Substitutions in a nanobody designed against XisI

The target is the bacterial XisI protein: MDSNSIKQYQACIKQLLSEYETLNTDWSTIETIFDDIQMRYLVLRIGWNNQQRIHLCLIHIDIKDDMVVIQANNTEDMLDDELVALGIPHEKIFPGILPPNIQEHLKHGKLG

The starting nanobody (VHH), numbered sequentially, is: QVQLQESGGGLVQPGGSLRLSCAASGSTDSIALMGWYRQVPGKERELVATISSLGFPNFADSARGRFTISRGNAKNTVYLQMNNLKPEDTAVYYCWSRKLLSRRAETWGQGTQVTVSS

Predicted complex (target, then binder):
């Protein structure tokens, strides 16, 4: 993956994930973590509901192995569709929560 | 409350070129995508091209290679450069925009006629 593509994907991911910064509640805040060096992008919900700790990873996206890897999506949103619309090719987006053998089959099967 | 205004349509010979413009006004800060759809009478509107606020384009197969899309410096104007036009490109071209994550919250222009006469 060349540096222009990496910068492109990073910009798309950060623009999308910044939309979640408005989701604060009385009991929680949203914290976005954008690490362009390690290519890790997270949206966390952090807070307290009375005595109960709120610490949830809403979204976790990595750029690795020339792919944009969705490692977690605990929202109702179709993140892959939004990333494609912003400028990431569909074939570069991959579901990172699947077991490795299934991921291999997905890459091979998309050739048909 | 976004308003879209198209311009640049007209009559052109096969193989010719046209450049369409779309200016957005109103609450434009939230626009994430702008682009163009087209419609032939009696058919559904079809995607031609989109461009994100970051400047990255997407094209329908019918447009890829012949059309280009770009944003102006202020990002409130979108241009569709149509080259090597064919009679099947004859349609009303609509400017279109939407927000990220907004469920089907779209805005449409009034349309501009493009006619490619053989």

All structures and binding outcomes described here come from computation, and none has been measured.

The first variant combines L33N in CDR1 with R103G in CDR3, and predicted affinity falls far below that of the starting sequence. In the starting model, L33 rests against A85 in a target helix, while R103 has no consistent partner. The variant cannot be placed reliably on the target. Asparagine may suit the methyl group of A85 poorly, or glycine may loosen CDR3, but the two effects cannot be separated. Neither substitution is kept.

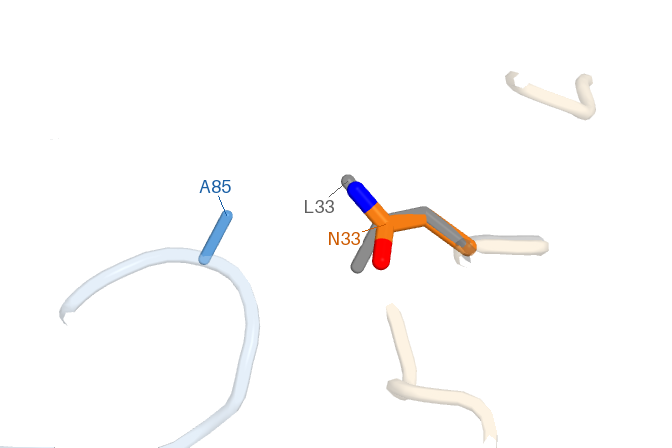
L33N near target A85, with the variant laid onto the earlier pose and the old side chain in gray, the new one in orange and target residues in blue. The close-ups each come from a single predicted structure, whose polar contacts are dashed; the description keeps to bonds found in a majority of the models.

With L33I alone, predicted affinity increases. Isoleucine touches target A85 just as leucine does, so the contacts do not explain the gain. Both side chains are nonpolar and equal in size, and branching closer to the backbone may simply fit this spot better. This variant becomes the parent sequence, the design on which further substitutions are made and against which they are judged.

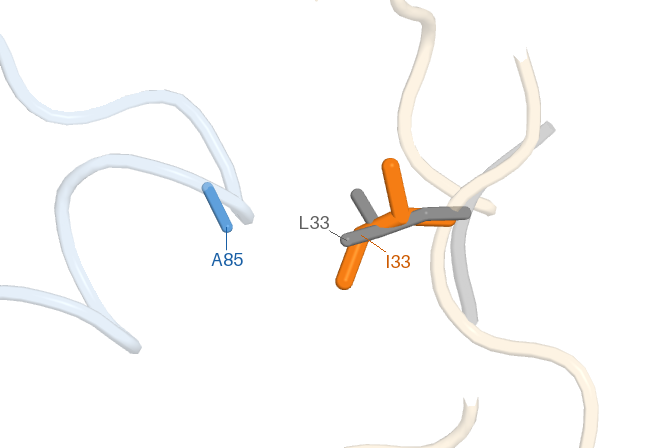
L33I beside target A85.

Pairing L54A in CDR2 with L101Y in CDR3 is predicted to diminish binding greatly. In the parent sequence, L54 lies against A11, C12 and Q15 of a target helix. L101 nestles among target L16, E19, Y20, D77 and E82, and its backbone forms a hydrogen bond with E82. No dependable binding arrangement emerges for the variant. Alanine could leave a gap at one site and tyrosine could crowd the other, although neither can be blamed individually. Both leucines stay.

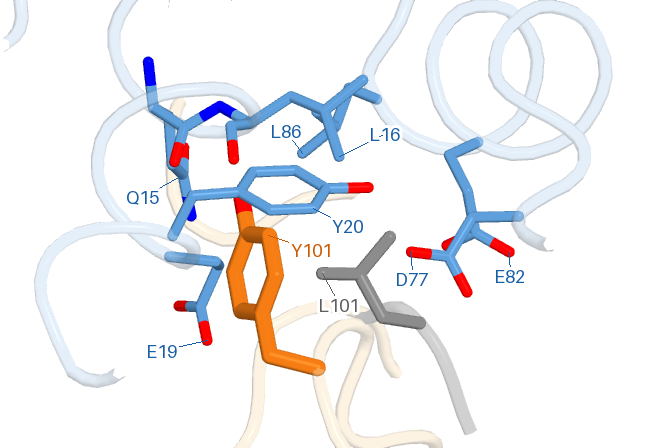
L101Y, laid onto the earlier pose, among target Q15, L16, E19, Y20, D77, E82 and L86.

When L54S and F56S are introduced together in CDR2, the modelled interaction gets much weaker. The parent's F56 covers target Q8, C12, L86 and G87, next to the patch occupied by L54, so both side chains meet C12. With two serines, the position of the nanobody becomes uncertain. Small polar groups probably cannot replace the nonpolar surface that this pair buries, and the variant is discarded.

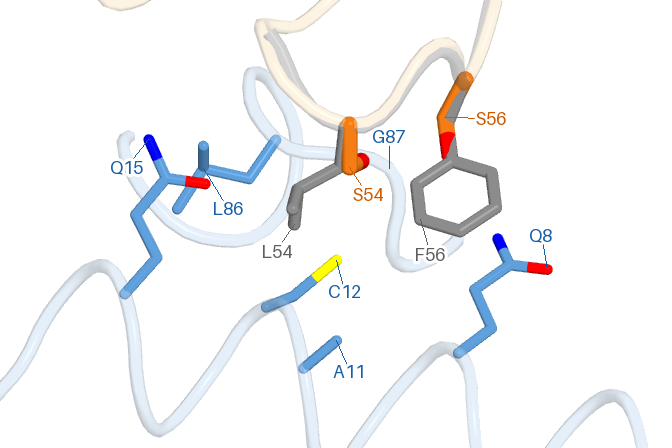
L54S and F56S, laid onto the earlier pose, with target Q8, A11, C12, Q15, L86 and G87.

The CDR3 substitution R98Y lowers predicted affinity sharply. In the parent sequence, R98 forms a salt bridge with E82 on a target helix, whereas the tyrosine variant yields no trustworthy model of the complex. Tyrosine can donate a hydrogen bond but has no positive charge to pair with glutamate, which suggests that the salt bridge is an important anchor. R98 is retained.

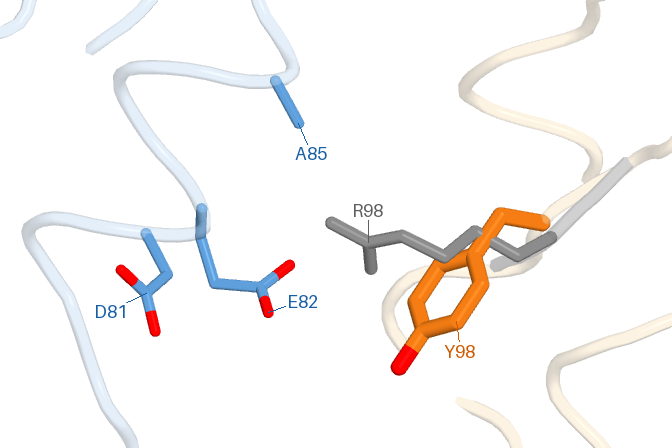
R98Y, laid onto the earlier pose, near target D81, E82 and A85.

For F56W, predicted affinity is lower than for the parent sequence. The phenylalanine reaches target Q8, C12, L86 and G87, but tryptophan keeps only the contact with Q8. The larger ring system apparently cannot settle into the same space, so it engages less of the target despite its extra surface. Position 56 remains phenylalanine.

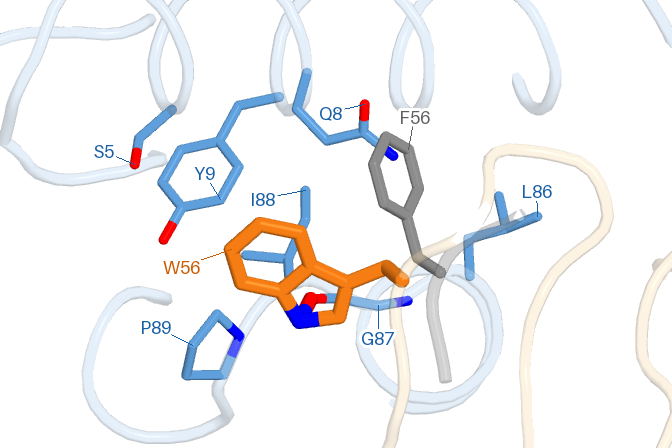
F56W with target S5, Q8, Y9, L86, G87, I88 and P89.

The combination of L54I and L101F makes the modelled interaction far weaker. The variant has no well-defined placement, so nothing can be said about what replaces the contacts of L54 around target C12 or those of L101 around target L16 and Y20. Both substitutions preserve hydrophobicity, which implies that shape matters at one or both sites. The parent sequence is unchanged.

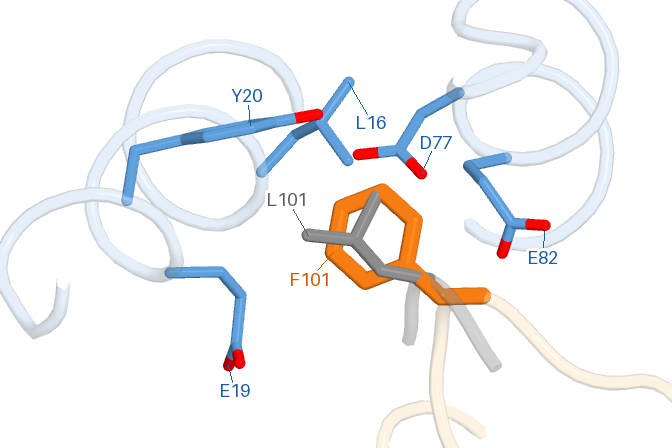
L101F among target L16, E19, Y20, D77 and E82.

Introducing S52Y into CDR2 produces a large decrease in predicted affinity. The parent's S52 sits against target L86 and forms a hydrogen bond with its backbone. With tyrosine here, the complex cannot be modelled with confidence. A short serine must approach closely to make such a bond, and that probably leaves no room for an aromatic ring. The substitution is dropped.

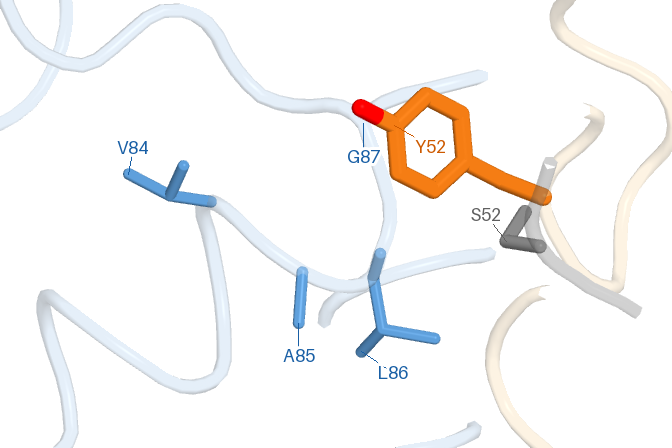
S52Y near target V84, A85, L86 and G87.

A32G in CDR1 leaves predicted affinity essentially unchanged. A32 only grazes target Q15, and glycine makes no persistent contact. The hydrogen bond from nanobody S53 to Q15 also disappears, so neither that bond nor the alanine methyl group appears essential. With no clear gain, the parent sequence keeps A32.

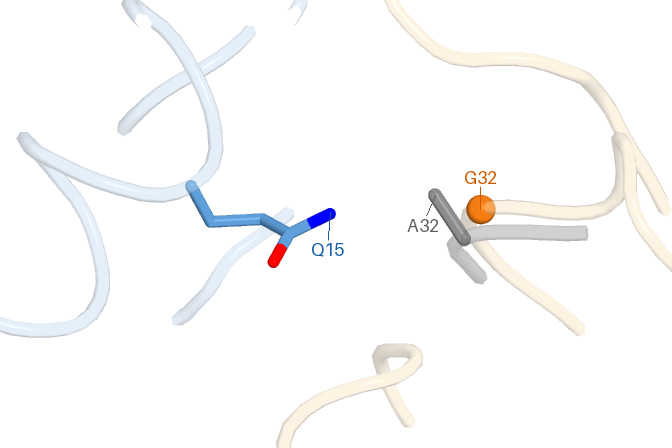
A32G beside target Q15.

The CDR2 pair S52I and N58I is predicted to diminish binding substantially. In the parent sequence, S52 and N58 form hydrogen bonds with the target backbone at L86 and V84, respectively. Isoleucine side chains can make neither bond, and the nanobody shifts, with I52 against target A11 and C12 and I58 against G87. Nanobody F56 trades C12 and G87 for K7 and A11, L54 loses C12, and R98 comes to touch A85. The two hydrogen bonds plausibly hold CDR2 in register, and the new contacts do not make up for the disruption. Neither isoleucine is adopted.

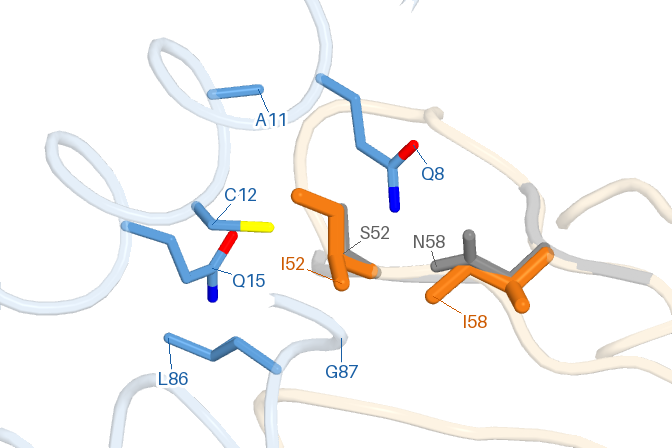
S52I and N58I, with the old binder laid onto the new pose, near target Q8, A11, C12, Q15, L86 and G87.

With S52W, predicted affinity is much lower. The close contact and hydrogen bond between serine and target L86 give way to a model with no reliable binding position. As with tyrosine, the likely cause is a bulky ring in a tight space, and the variant is set aside.

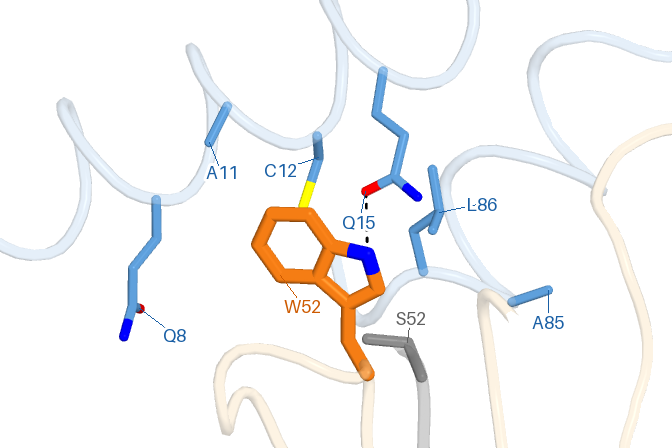
S52W with target Q8, A11, C12, Q15, A85 and L86.

Under the substitution S52N, the modelled interaction gets considerably weaker. Asparagine still forms a hydrogen bond with the backbone of target L86, but it no longer packs against that residue. Elsewhere in CDR2, L54 loses its contact with target C12 and N58 loses its bond to the V84 backbone. Even a modestly larger side chain seems to disturb its neighbors, so hydrogen bonding alone is not enough at this position. S52 stays.

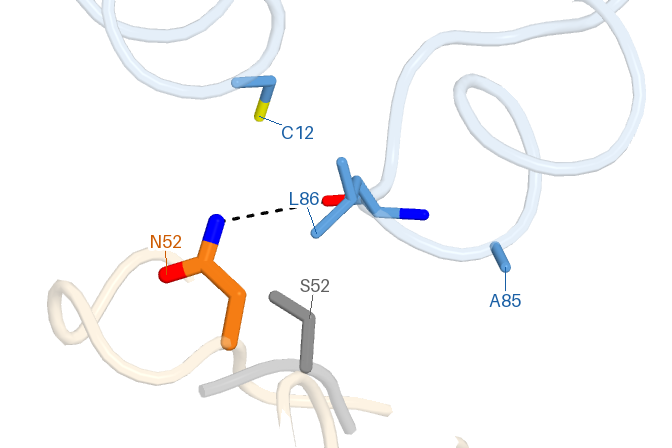
S52N near target C12, A85 and L86.

F56S on its own causes a steep decrease in predicted affinity. Without the ring that spans target Q8, C12, L86 and G87, the nanobody finds no convincing placement. This substitution is therefore damaging even when L54 is intact. Taken with the tryptophan result, it suggests that the site needs a substantial nonpolar group of about phenylalanine's size, and F56 is kept.

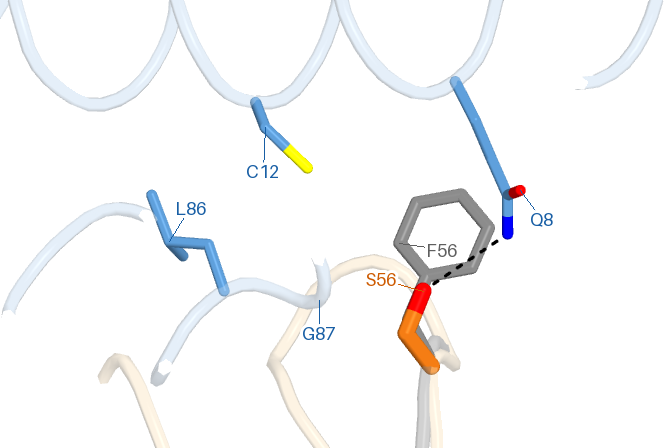
F56S, with target Q8, C12, L86 and G87.

For L101H together with R103N, both in CDR3, predicted affinity is far lower. Histidine still touches target E19 and Y20 and picks up L23, but leucine's contacts with L16, D77 and E82 are gone, as is the backbone hydrogen bond to E82. Position 103 has no stable partner before or after, and nanobody R104 gains a salt bridge with E82. The contacts point to a poor fit of the more polar histidine, although a contribution from R103N cannot be excluded. The pair is rejected.

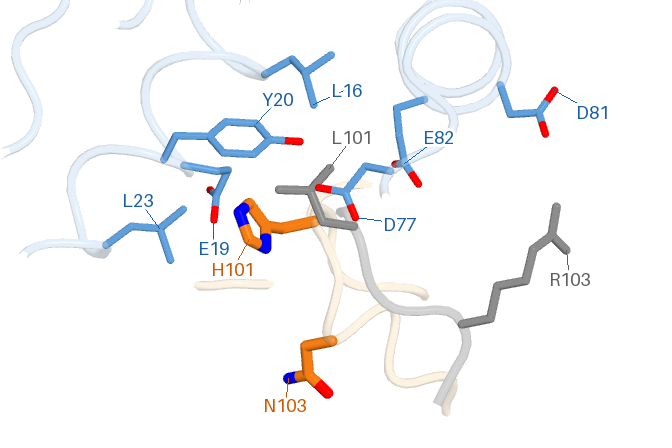
L101H and R103N with target L16, E19, Y20, L23, D77, D81 and E82.

Combining I33R with R98I is predicted to diminish binding severely. R33 replaces the nonpolar contact with target A85 by a hydrogen bond to its backbone, while I98 gives up the salt bridge to E82 and makes no lasting contact. Nanobody S30 gains a hydrogen bond to target E19, but N58 loses its bond to V84, and L100 in CDR3 loses contact with Q15 and L16. An arginine in CDR1 thus does not appear to stand in for the one in CDR3, though the loss cannot be divided between the substitutions. I33 and R98 remain.

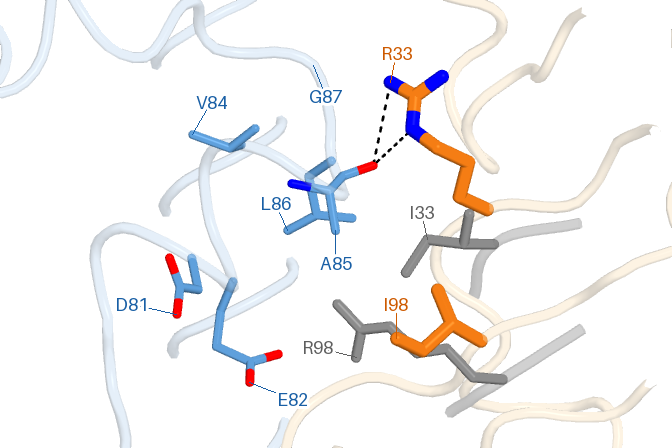
I33R and R98I near target D81, E82, V84, A85, L86 and G87.

After the single substitution L54Y, predicted affinity drops markedly. Leucine fits against target A11, C12 and Q15, whereas the tyrosine variant cannot be positioned with any certainty. The long, rigid ring probably matches this helical surface poorly. That reading is consistent with a shape-sensitive site, since variants carrying alanine, serine or isoleucine here also fare badly, albeit alongside other substitutions. L54 is retained.

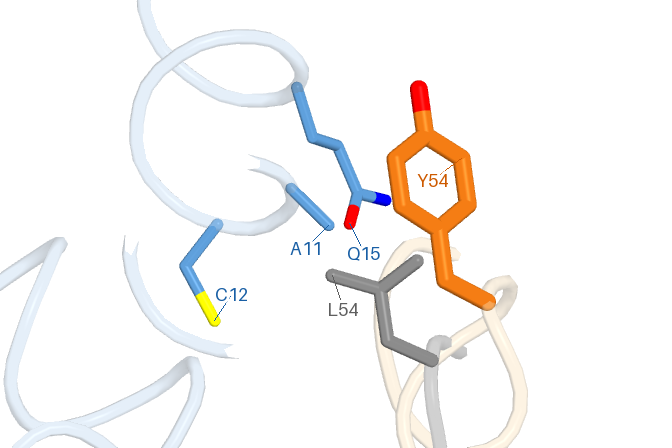
L54Y against target A11, C12 and Q15.

R98M makes the modelled interaction much weaker. Methionine is long and flexible like arginine but cannot form the salt bridge with target E82, and the resulting complex is poorly defined. Tyrosine, isoleucine and methionine all lack the positive charge, which strengthens the inference that charge pairing matters at position 98. The parent sequence again stands.

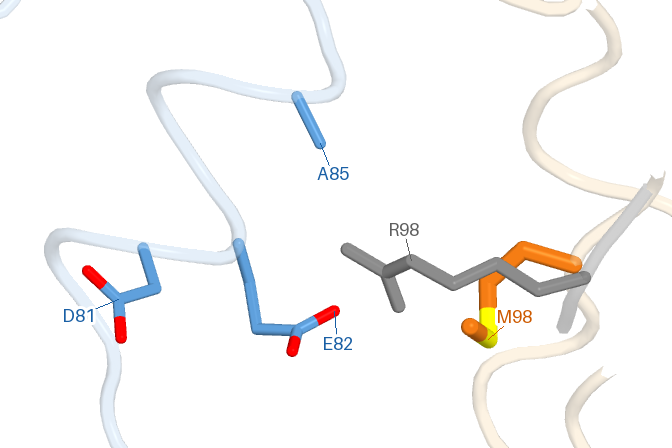
R98M, laid onto the earlier pose, near target D81, E82 and A85.

The CDR3 substitutions K99G and S102R together are predicted to boost binding. Neither K99 nor S102 engages the target consistently in the parent sequence. G99 likewise makes no regular contact, but the longer R102 reaches T22 on a target helix and forms a hydrogen bond. This bond may account for the gain, or glycine may let the loop settle more comfortably, and neither substitution is tested alone. Both are carried forward.

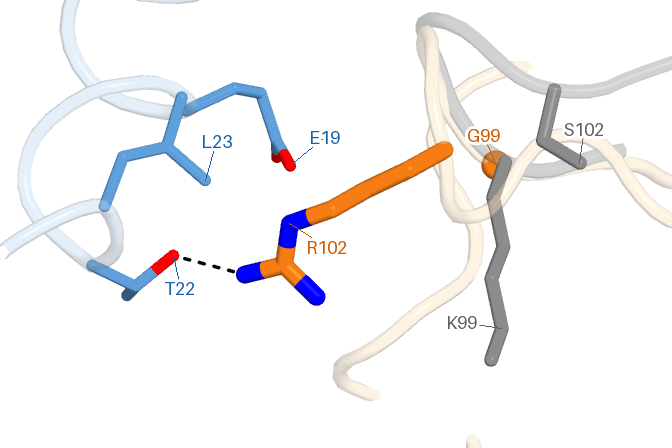
S102R and K99G with target E19, T22 and L23.

The best design overall carries L33I, K99G and S102R, and its predicted affinity is far higher than that of the starting nanobody. Its interface is modelled with moderate confidence, and in that model I33 touches target L86 as well as A85, while R103 forms a salt bridge with target E19. Its sequence is: QVQLQESGGGLVQPGGSLRLSCAASGSTDSIAIMGWYRQVPGKERELVATISSLGFPNFADSARGRFTISRGNAKNTVYLQMNNLKPEDTAVYYCWSRGLLRRRAETWGQGTQVTVSS

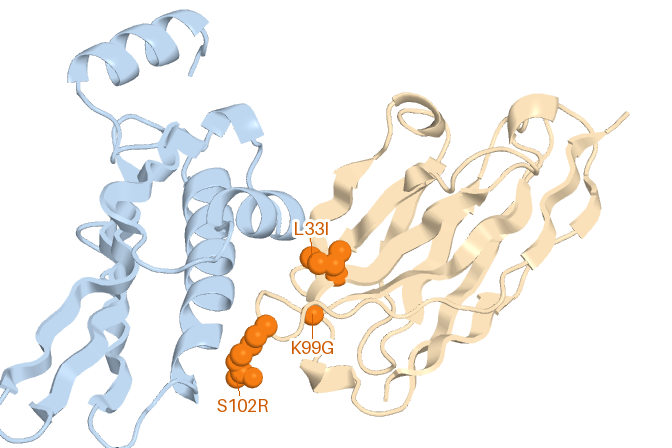
The final complex, with the target in pale blue, the nanobody in pale orange and side chains that differ from the start as orange spheres.

Against XisI, the predictions favor closely fitted nonpolar side chains supported by a few well-placed polar ones. In CDR2, they favor leucine at 54 and phenylalanine at 56 around target C12, a small serine at 52 bonded to the backbone of target L86, and retention of N58, which bonds to the backbone of target V84. In CDR1, isoleucine at 33 is preferred to leucine against target A85. In CDR3, arginine at 98 supplies the positive charge for target E82, and L100 and L101 cover the helical face around target L16 and E19, although L100 is never varied and L101 is varied only in combinations. Glycine at 99 and arginine at 102, which reaches target T22, are favored as a pair.

The predictions argue against enlarging position 52, placing tyrosine at 54, exchanging F56 for a much smaller or a larger side chain, and removing the charge at 98. Less directly, they also disfavor aromatic rings at 101 and polar side chains at 33.